Biochemist: This site on human calcium homeostasis endoplasmic reticulum protein (CHERP) is mostly helical and mixes charged, polar and hydrophobic side chains. How does an antibody Fv make up for the water it displaces from such a surface?

The target sequence is: ETQLDMNEFDNLLQPIIDTCTKDAISAGKNWMFSNAKSPPHCELMAGHLRNRITADGAHFELRLHLIYLINDVLHHCQRKQARELLAALQKVVVPIYCTSFLAVEEDKQQKIARLLQLWEKNGYFDDSIIQQLQSPALGLG

The starting Fv is: VH: EVQLVQSGAEVKKPGESLRISCKGSGYTFTSYMIHWVRQAPGQGLEWMGAINPSGGTTGYNQKFKGRVTISADKSISTAYLQWSSLKASDTAMYYCARDFWTGDEEYFDYWGQGTLVTVSS VL: AIQLTQSPSSLSASVGDRVTITCSATESVNYLYWYLQKPGQSPQLLIYYASNRATGVPDRFSGSGSGTDFTLKISRVEAEDVGVYYCQQWQDYPLTFGQGTKVEIK

In silico complex, binder last:
């Protein structure tokens, strides 16, 4: 039976949304790794982040700061060979990135686009996913 | 006090099976990966693989994949390195080391004392 | 796999000497470590991320470098520094170590 304390997760996400400090991101990332017990657990966490970020009415800072959390998690997935958590994030990254990119104007889009450059360089995603991220309207399509 | 205590030295013949152990104490076992590193007599250090005891996921150096099995029993805070059929070339000192799974930095902060495995005809 | 080559392979020093050990990687490395294995002991971490001393490591040990070239220095070697020094990379899997540098104190 796959169960996660989503109230606890949200309590860790809120400081990231509000202030996005290194410590807040680290606490959220640490919780996710502590709960990366199986593919379904990883998928629940990734899906929760997708739902929060892609919700109608989510403000830009919420979206950006939770994408920064995802970026930190991706980095540590690669460092620690956390294959199941990486795979779960790969399933949700297109709607997360594309919704956030398309919701804002050019100067804010550049903040998000810098992450895509890093993700491409670090090899977190295959060519199919990268192509969708590079063409956001098609990725949501 | 953090400790990684390994099982004792082994003298074996080729073809025999063997399982050696690494027991962690003084810390939360599932918060750390356990890595295995071997050192053949008079030689340097060689990374063999690791296990994440939180989910049981393993990673292997390709050189050792299929030759050894890494496993863990988190109920007794113990990791294992196992051979189904030893070769003379498996003669070496074997170390376990821990790596903070949930931490922001990666390094081996504590090592076991080593298990000498001798495989000879 | 990323190969690490240390130089020299061995050296002999007197107490108080300055010792320099180099580690060269076959590709760029952002995560480079140094260990000391004293005779009959397990390896112990000296330096992580090229230049950070691990807890309890005396300040006579220092690490430097970036990219493919890294250096470990002992400013004033002591008798207890005898052993084999290894560099290790955690840039990519499999993790790899240098072949070691044996340091003897005369």
């Amino acid at each position: 039976e796959t169960q996660l304390d989503m109230n606890e997760f949200d309590n860790l996400l809120q400081p990231i949304i509000d202030t996005c400090t290194k410590d807040a991101i680290s606490a959220g990332k640490n919780w996710m790794f502590s709960n990366a017990k199986s593919p379904p657990h990883c998928e629940l966490m990734a899906g929760h982040l997708r739902n929060r970020i892609t919700a109608d009415g989510a403000h830009f800072e919420l979206r950006l700061h939770l994408i920064y959390l995802i970026n930190d998690v991706l980095h540590h997935c690669q460092r620690k060979q956390a294959r199941e958590l990486l795979a779960a994030l790969q399933k949700v990254v297109v709607p997360i990135y594309c919704t956030s990119f398309l919701a804002v104007e050019e100067d804010k889009q550049q903040k998000i686009a810098r992450l895509l450059q890093l993700w491409e360089k670090n090899g977190y995603f295959d060519d199919s996913i990268i192509q969708q991220l590079q063409s956001p309207a098609l990725g949501l399509g | 006090e953090v400790q990684l205590v390994q099982s004792g030295a082994e003298v074996k013949k080729p073809g025999e099976s063997l399982r050696i152990s690494c027991k962690g104490s003084g810390y939360t076992f599932t918060s750390y990966m356990i890595h295995w590193v071997r050192q053949a007599p008079g030689q340097g250090l060689e990374w063999m693989g690791a296990i994440n005891p939180s989910g049981g996921t393993t990673g292997y150096n390709q050189k050792f994949k299929g030759r050894v099995t890494i496993s863990a029993d988190k109920s007794i805070s113990t990791a294992y390195l196992q051979w189904s059929s030893l070769k003379a070339s498996d003669t070496a000192m074997y170390y376990c080391a821990r790596d903070f799974w949930t931490g922001d930095e990666e390094y081996f902060d504590y090592w076991g004392q080593g298990t000498l495995v001798t495989v000879s005809s | 796999a990323i190969q690490l080559t240390q130089s020299p392979s061995s050296l002999s020093a007197s107490v108080g000497d300055r010792v320099t050990i180099t580690c060269s990687a076959t590709e760029s490395v952002n995560y480079l470590y140094w260990y000391l294995q004293k005779p009959g002991q397990s390896p112990q971490l000296l330096i992580y991320y090229a230049s950070n001393r691990a807890t309890g490591v005396p300040d006579r040990f220092s690490g430097s470098g970036s990219g493919t070239d890294f250096t470990l220095k002992i400013s004033r070697v002591e008798a207890e520094d005898v052993g084999v020094y290894y560099c290790q990379q955690w840039q990519d899997y499999p993790l790899t170590f240098g072949q070691g540098t044996k340091v003897e104190i005369k």

Structural biologist: We can compare substitutions, each made on the best design so far, the baseline. Both the structures and the changes in binding are computed, not measured. Numbering is sequential along each chain, and antibody residues carry the label VH or VL.

Biochemist: The first trial is VH Thr102His, in CDR-H3. Would you keep it or drop it?

Structural biologist: Either way, predicted binding hardly shifts, so the baseline stays. The threonine has no stable partner on the target. With histidine the antibody settles differently and nearby acidic residues meet target Lys22 and Arg114, but the ring itself only grazes target Tyr68.

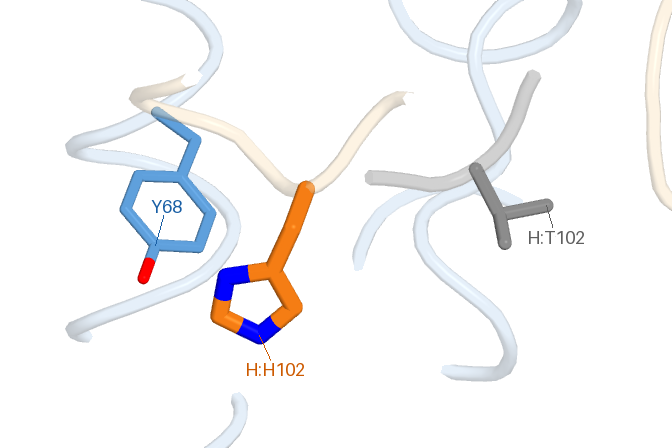
VH Thr102His near target Tyr68, with the old binder overlaid on the new pose, the old side chain gray, the new one orange and the target blue. In every panel, a dashed line is a polar contact in that particular model; the text follows the consensus of the predictions, so the two can differ.

Biochemist: Where does VH Thr102Glu stand relative to the baseline?

Structural biologist: Far ahead in predicted binding, and it becomes the baseline. Where threonine has no lasting contact, glutamate forms salt bridges with target Lys111 and Arg114. The antibody repositions, and VH Glu105 also comes against that arginine. Since histidine brings no gain here, the likely advantage is a negative charge facing a basic stretch of helix.

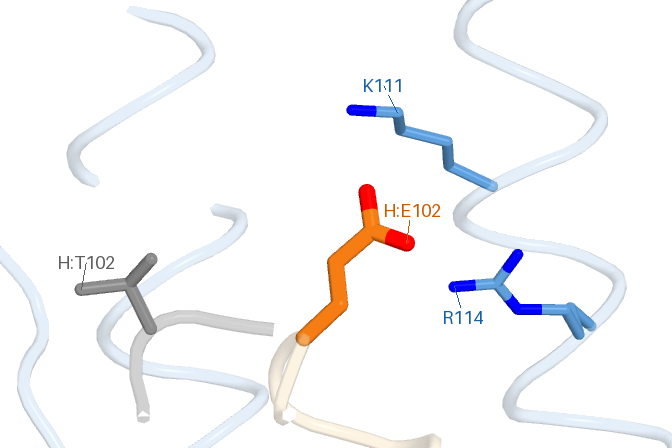
VH Thr102Glu with target Lys111 and Arg114, the old binder overlaid on the new pose.

Biochemist: Is VH Trp101Tyr, next door, expected to keep, gain or lose binding?

Structural biologist: It is likely to lose a great deal. Tryptophan lies across target Cys20, Thr21, Lys22 and Ile25, where a loop meets a helix, and the smaller tyrosine no longer reaches the cysteine. Hydrogen bonds appear elsewhere, but VH Glu102 loses its salt bridge to target Lys111. The broad indole seems to cover this patch better, so tryptophan stays.

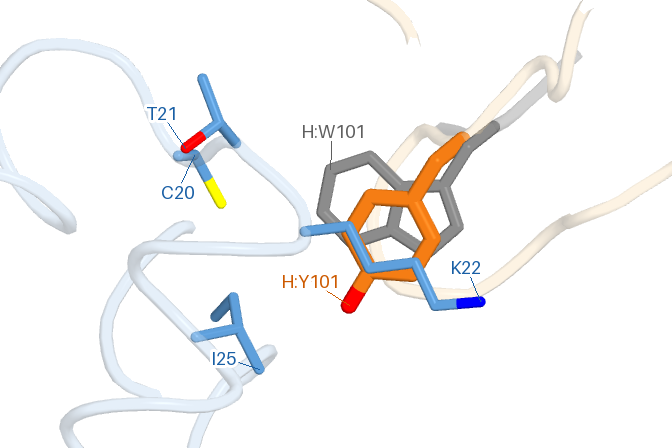
VH Trp101Tyr with target Cys20, Thr21, Lys22 and Ile25.

Biochemist: Would you keep or drop VH Asp104Met, in the same loop?

Structural biologist: Drop it; predicted binding suffers. Aspartate rests against target Tyr68 and Leu115 while forming a salt bridge with target Arg114. Methionine touches the same residues but cannot pair with the charge, and the bridge from VH Glu102 to target Lys111 also goes. Packing alone apparently cannot replace those interactions.

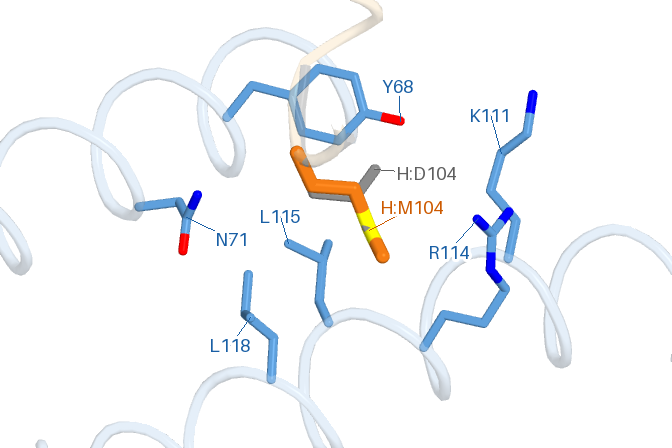
VH Asp104Met among target residues including Tyr68, Arg114 and Leu115.

Biochemist: How does VL Gln91Tyr, in CDR-L3, compare with the baseline?

Structural biologist: They are about level in the prediction, so it is not carried forward. Glutamine sits against target His75 and makes a backbone hydrogen bond to it. Tyrosine preserves that, reaches target Arg79 and hydrogen-bonds to target Gln78. The contacts don't explain why these additions bring no benefit.

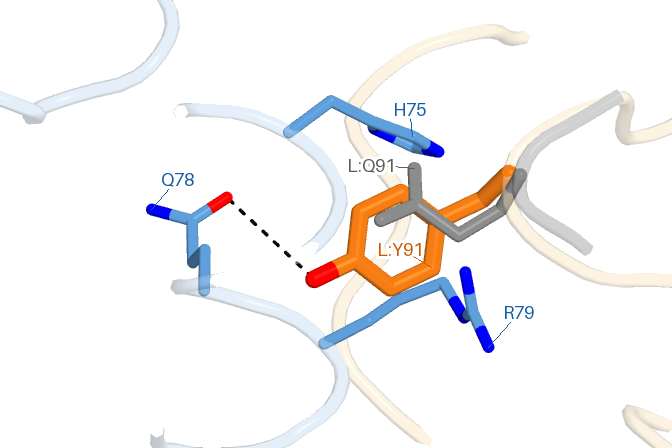
VL Gln91Tyr with target His75, Gln78 and Arg79.

Biochemist: And should VL Gln91His keep, gain or lose binding?

Structural biologist: It is predicted to gain slightly, and it becomes the baseline. Histidine retains glutamine's interactions with target His75 and adds packing against target Arg79. Tyrosine reaches that arginine too, so the contact alone is not the explanation. Perhaps the smaller ring fits more comfortably.

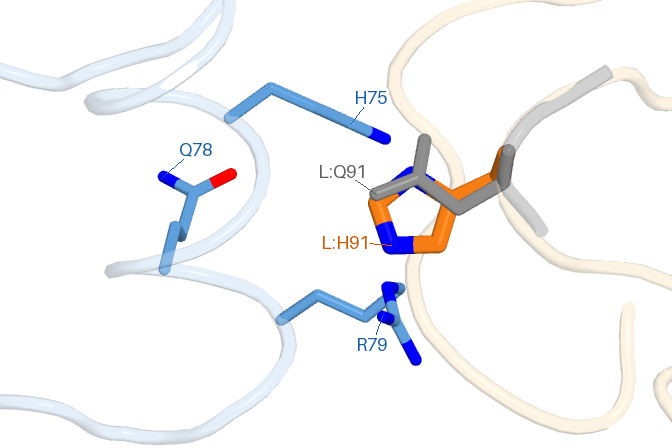
VL Gln91His with target His75, Gln78 and Arg79.

Biochemist: Back in CDR-H3, is VH Asp99Ser one to keep or drop?

Structural biologist: Drop it; computed binding suffers badly. Aspartate forms a salt bridge with target Lys22, which a short, neutral serine cannot do. That pairing may anchor the loop, but the variant cannot be placed reliably on the target, so its contacts are unknown.

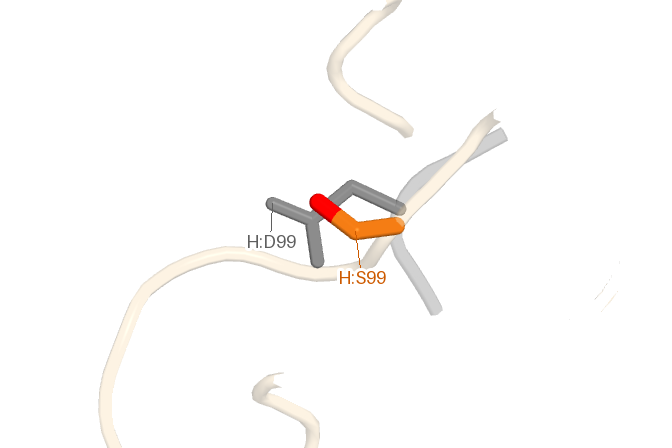
VH Asp99Ser, with the old binder overlaid on the new pose.

Biochemist: Where does VH Met33Asp, in CDR-H1, stand?

Structural biologist: Roughly level in modelled binding, leaving the baseline unchanged. Methionine lies against target Lys22, and aspartate trades that packing for a salt bridge. A carboxylate is costly to take out of water, so gain and loss may cancel.

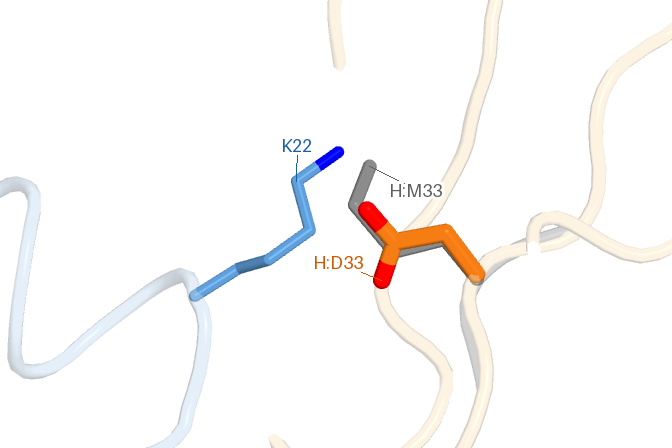
VH Met33Asp with target Lys22.

Biochemist: What is expected of VH Asp104Leu?

Structural biologist: It is likely to lose binding, so aspartate stays. Leucine touches target Tyr68, Arg114, Leu115 and Leu118, and hydrogen bonds form elsewhere, yet aspartate's salt bridge to the arginine is gone. Together with the methionine result, this suggests that charge matters more here than hydrophobic surface.

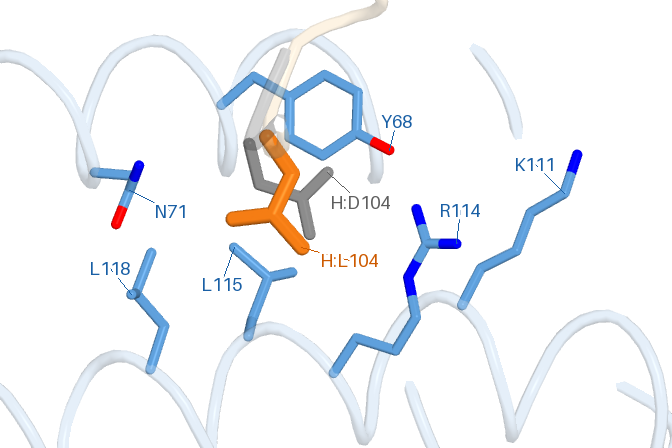
VH Asp104Leu among target residues including Tyr68, Arg114, Leu115 and Leu118.

Biochemist: Would you keep or drop VL Asn30Tyr, in CDR-L1?

Structural biologist: Drop it; predicted binding falls sharply. Asparagine hydrogen-bonds to target Gln78 and touches target Asn122. Tyrosine gives up that bond and lies against target Leu118, Lys121 and Asn122. Hydrogen bonds from VL Tyr31 to target Asn122 and from VL Tyr49 to target Lys121 also vanish. The bulky ring probably disrupts a polar network, and new interactions with target Arg79 elsewhere do not compensate.

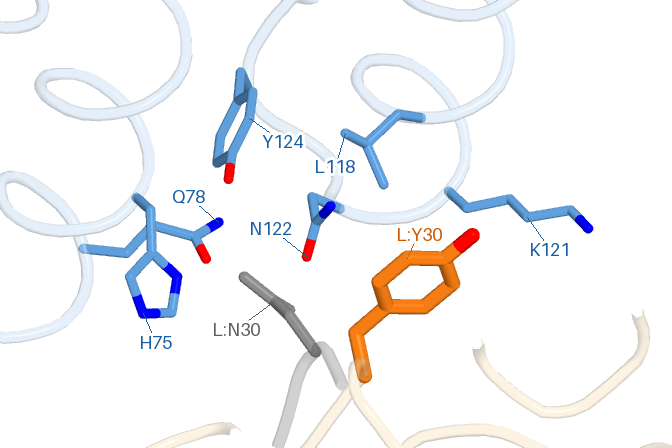
VL Asn30Tyr among target residues including Gln78, Leu118, Lys121 and Asn122.

Biochemist: Where does VH Met33Glu fall relative to the baseline?

Structural biologist: Ahead in predicted binding, making it the new baseline. Glutamate packs against target Lys22 as methionine does and adds a salt bridge, while VL Tyr93 gains a hydrogen bond to the same lysine. Being one methylene longer than aspartate may let it supply both packing and charge, apparently outweighing the nearby negative charge of target Asp23.

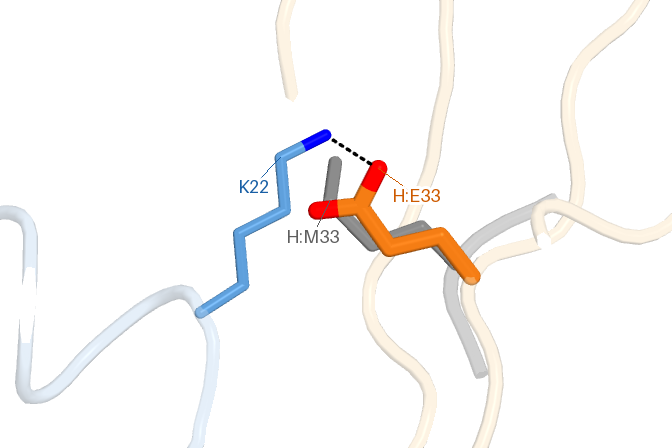
VH Met33Glu with target Lys22.

Biochemist: Is VH Glu105Tyr, in CDR-H3, expected to keep, gain or lose binding?

Structural biologist: It is likely to keep about the same binding, and the baseline stands. Either side chain leans on target Arg114 without a salt bridge, so charge seems less important at this position. Elsewhere, VH Glu102 gains a backbone hydrogen bond to target Tyr68, while VL Tyr93 loses its bond to target Lys22.

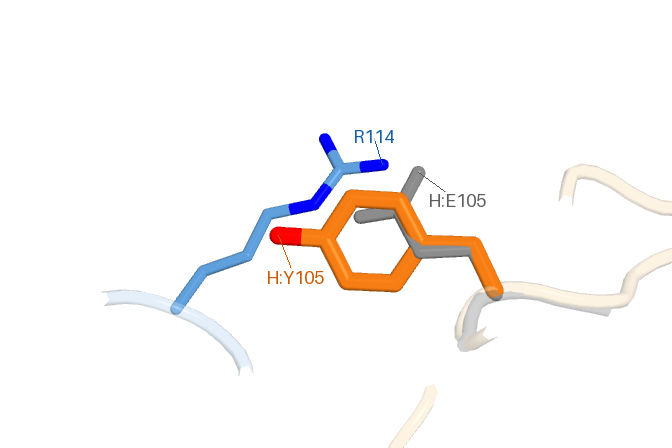
VH Glu105Tyr with target Arg114.

Biochemist: Keep or drop VL His91Arg?

Structural biologist: Drop it; modelled binding is far weaker. Histidine's backbone hydrogen bond to target His75 disappears, along with its packing there and against target Arg79. The new arginine puts a positive charge near that target arginine, and repulsion plausibly explains why it fares so much worse than glutamine, tyrosine or histidine.

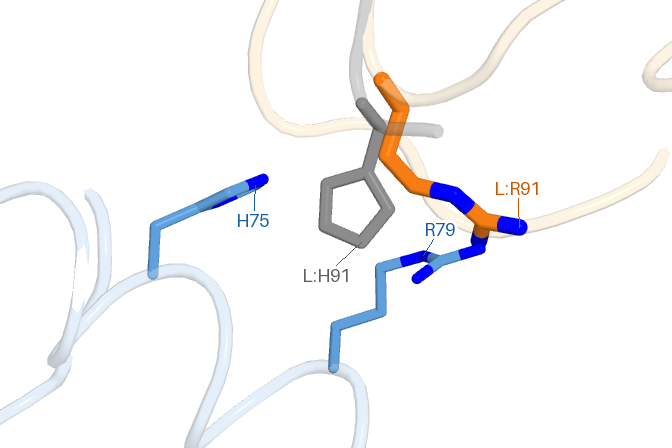
VL His91Arg with target His75 and Arg79.

Biochemist: How does VH Glu106Trp, in CDR-H3, stand against the baseline?

Structural biologist: Far behind in the prediction. Glutamate forms a salt bridge with target Lys22, and tryptophan removes the charge while adding bulk. No trustworthy arrangement of the complex emerges, so either change could be responsible.

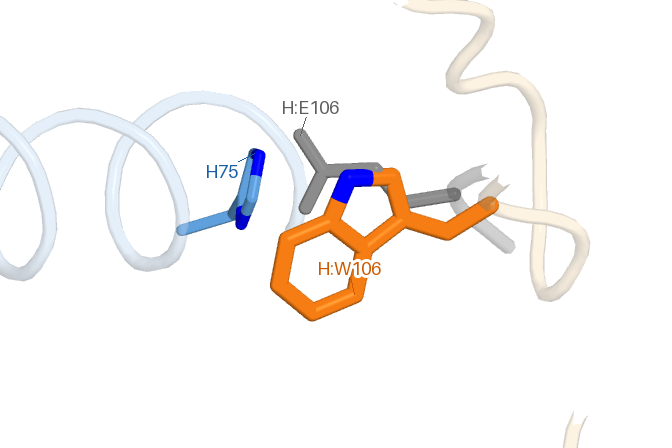
VH Glu106Trp with target His75, the old binder overlaid on the new pose.

Biochemist: Which design is best overall?

Structural biologist: The one carrying VH Thr102Glu, VL Gln91His and VH Met33Glu. It is predicted to bind far better than the start, with a confidently modelled interface.

Its sequence is: VH: EVQLVQSGAEVKKPGESLRISCKGSGYTFTSYEIHWVRQAPGQGLEWMGAINPSGGTTGYNQKFKGRVTISADKSISTAYLQWSSLKASDTAMYYCARDFWEGDEEYFDYWGQGTLVTVSS VL: AIQLTQSPSSLSASVGDRVTITCSATESVNYLYWYLQKPGQSPQLLIYYASNRATGVPDRFSGSGSGTDFTLKISRVEAEDVGVYYCQQWHDYPLTFGQGTKVEIK

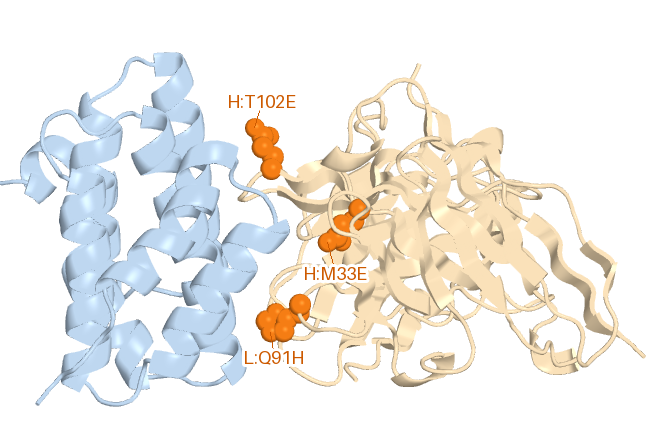
The whole final complex, with the target pale blue, the binder pale orange and the side chains that differ from the start as orange spheres.

Biochemist: So what does this target want from a binder?

Structural biologist: The predictions favor well-placed acidic side chains: VH Glu33, Asp99 and Glu106 around target Lys22, VH Asp104 at target Arg114, and VL Asp92 at target Arg79. They also favor glutamate at VH 102, although its salt bridges are not evident in the final complex, so its lasting role is less clear.

Around those charges, they favor a broad aromatic ring at VH 101, a small polar side chain at VL 30 and, narrowly, histidine at VL 91, with VL Tyr31 and Tyr49 covering target Leu118. They argue against removing the acids at VH 99, 104 or 106, putting a bulky ring at VL 30, or facing target Arg79 with another arginine.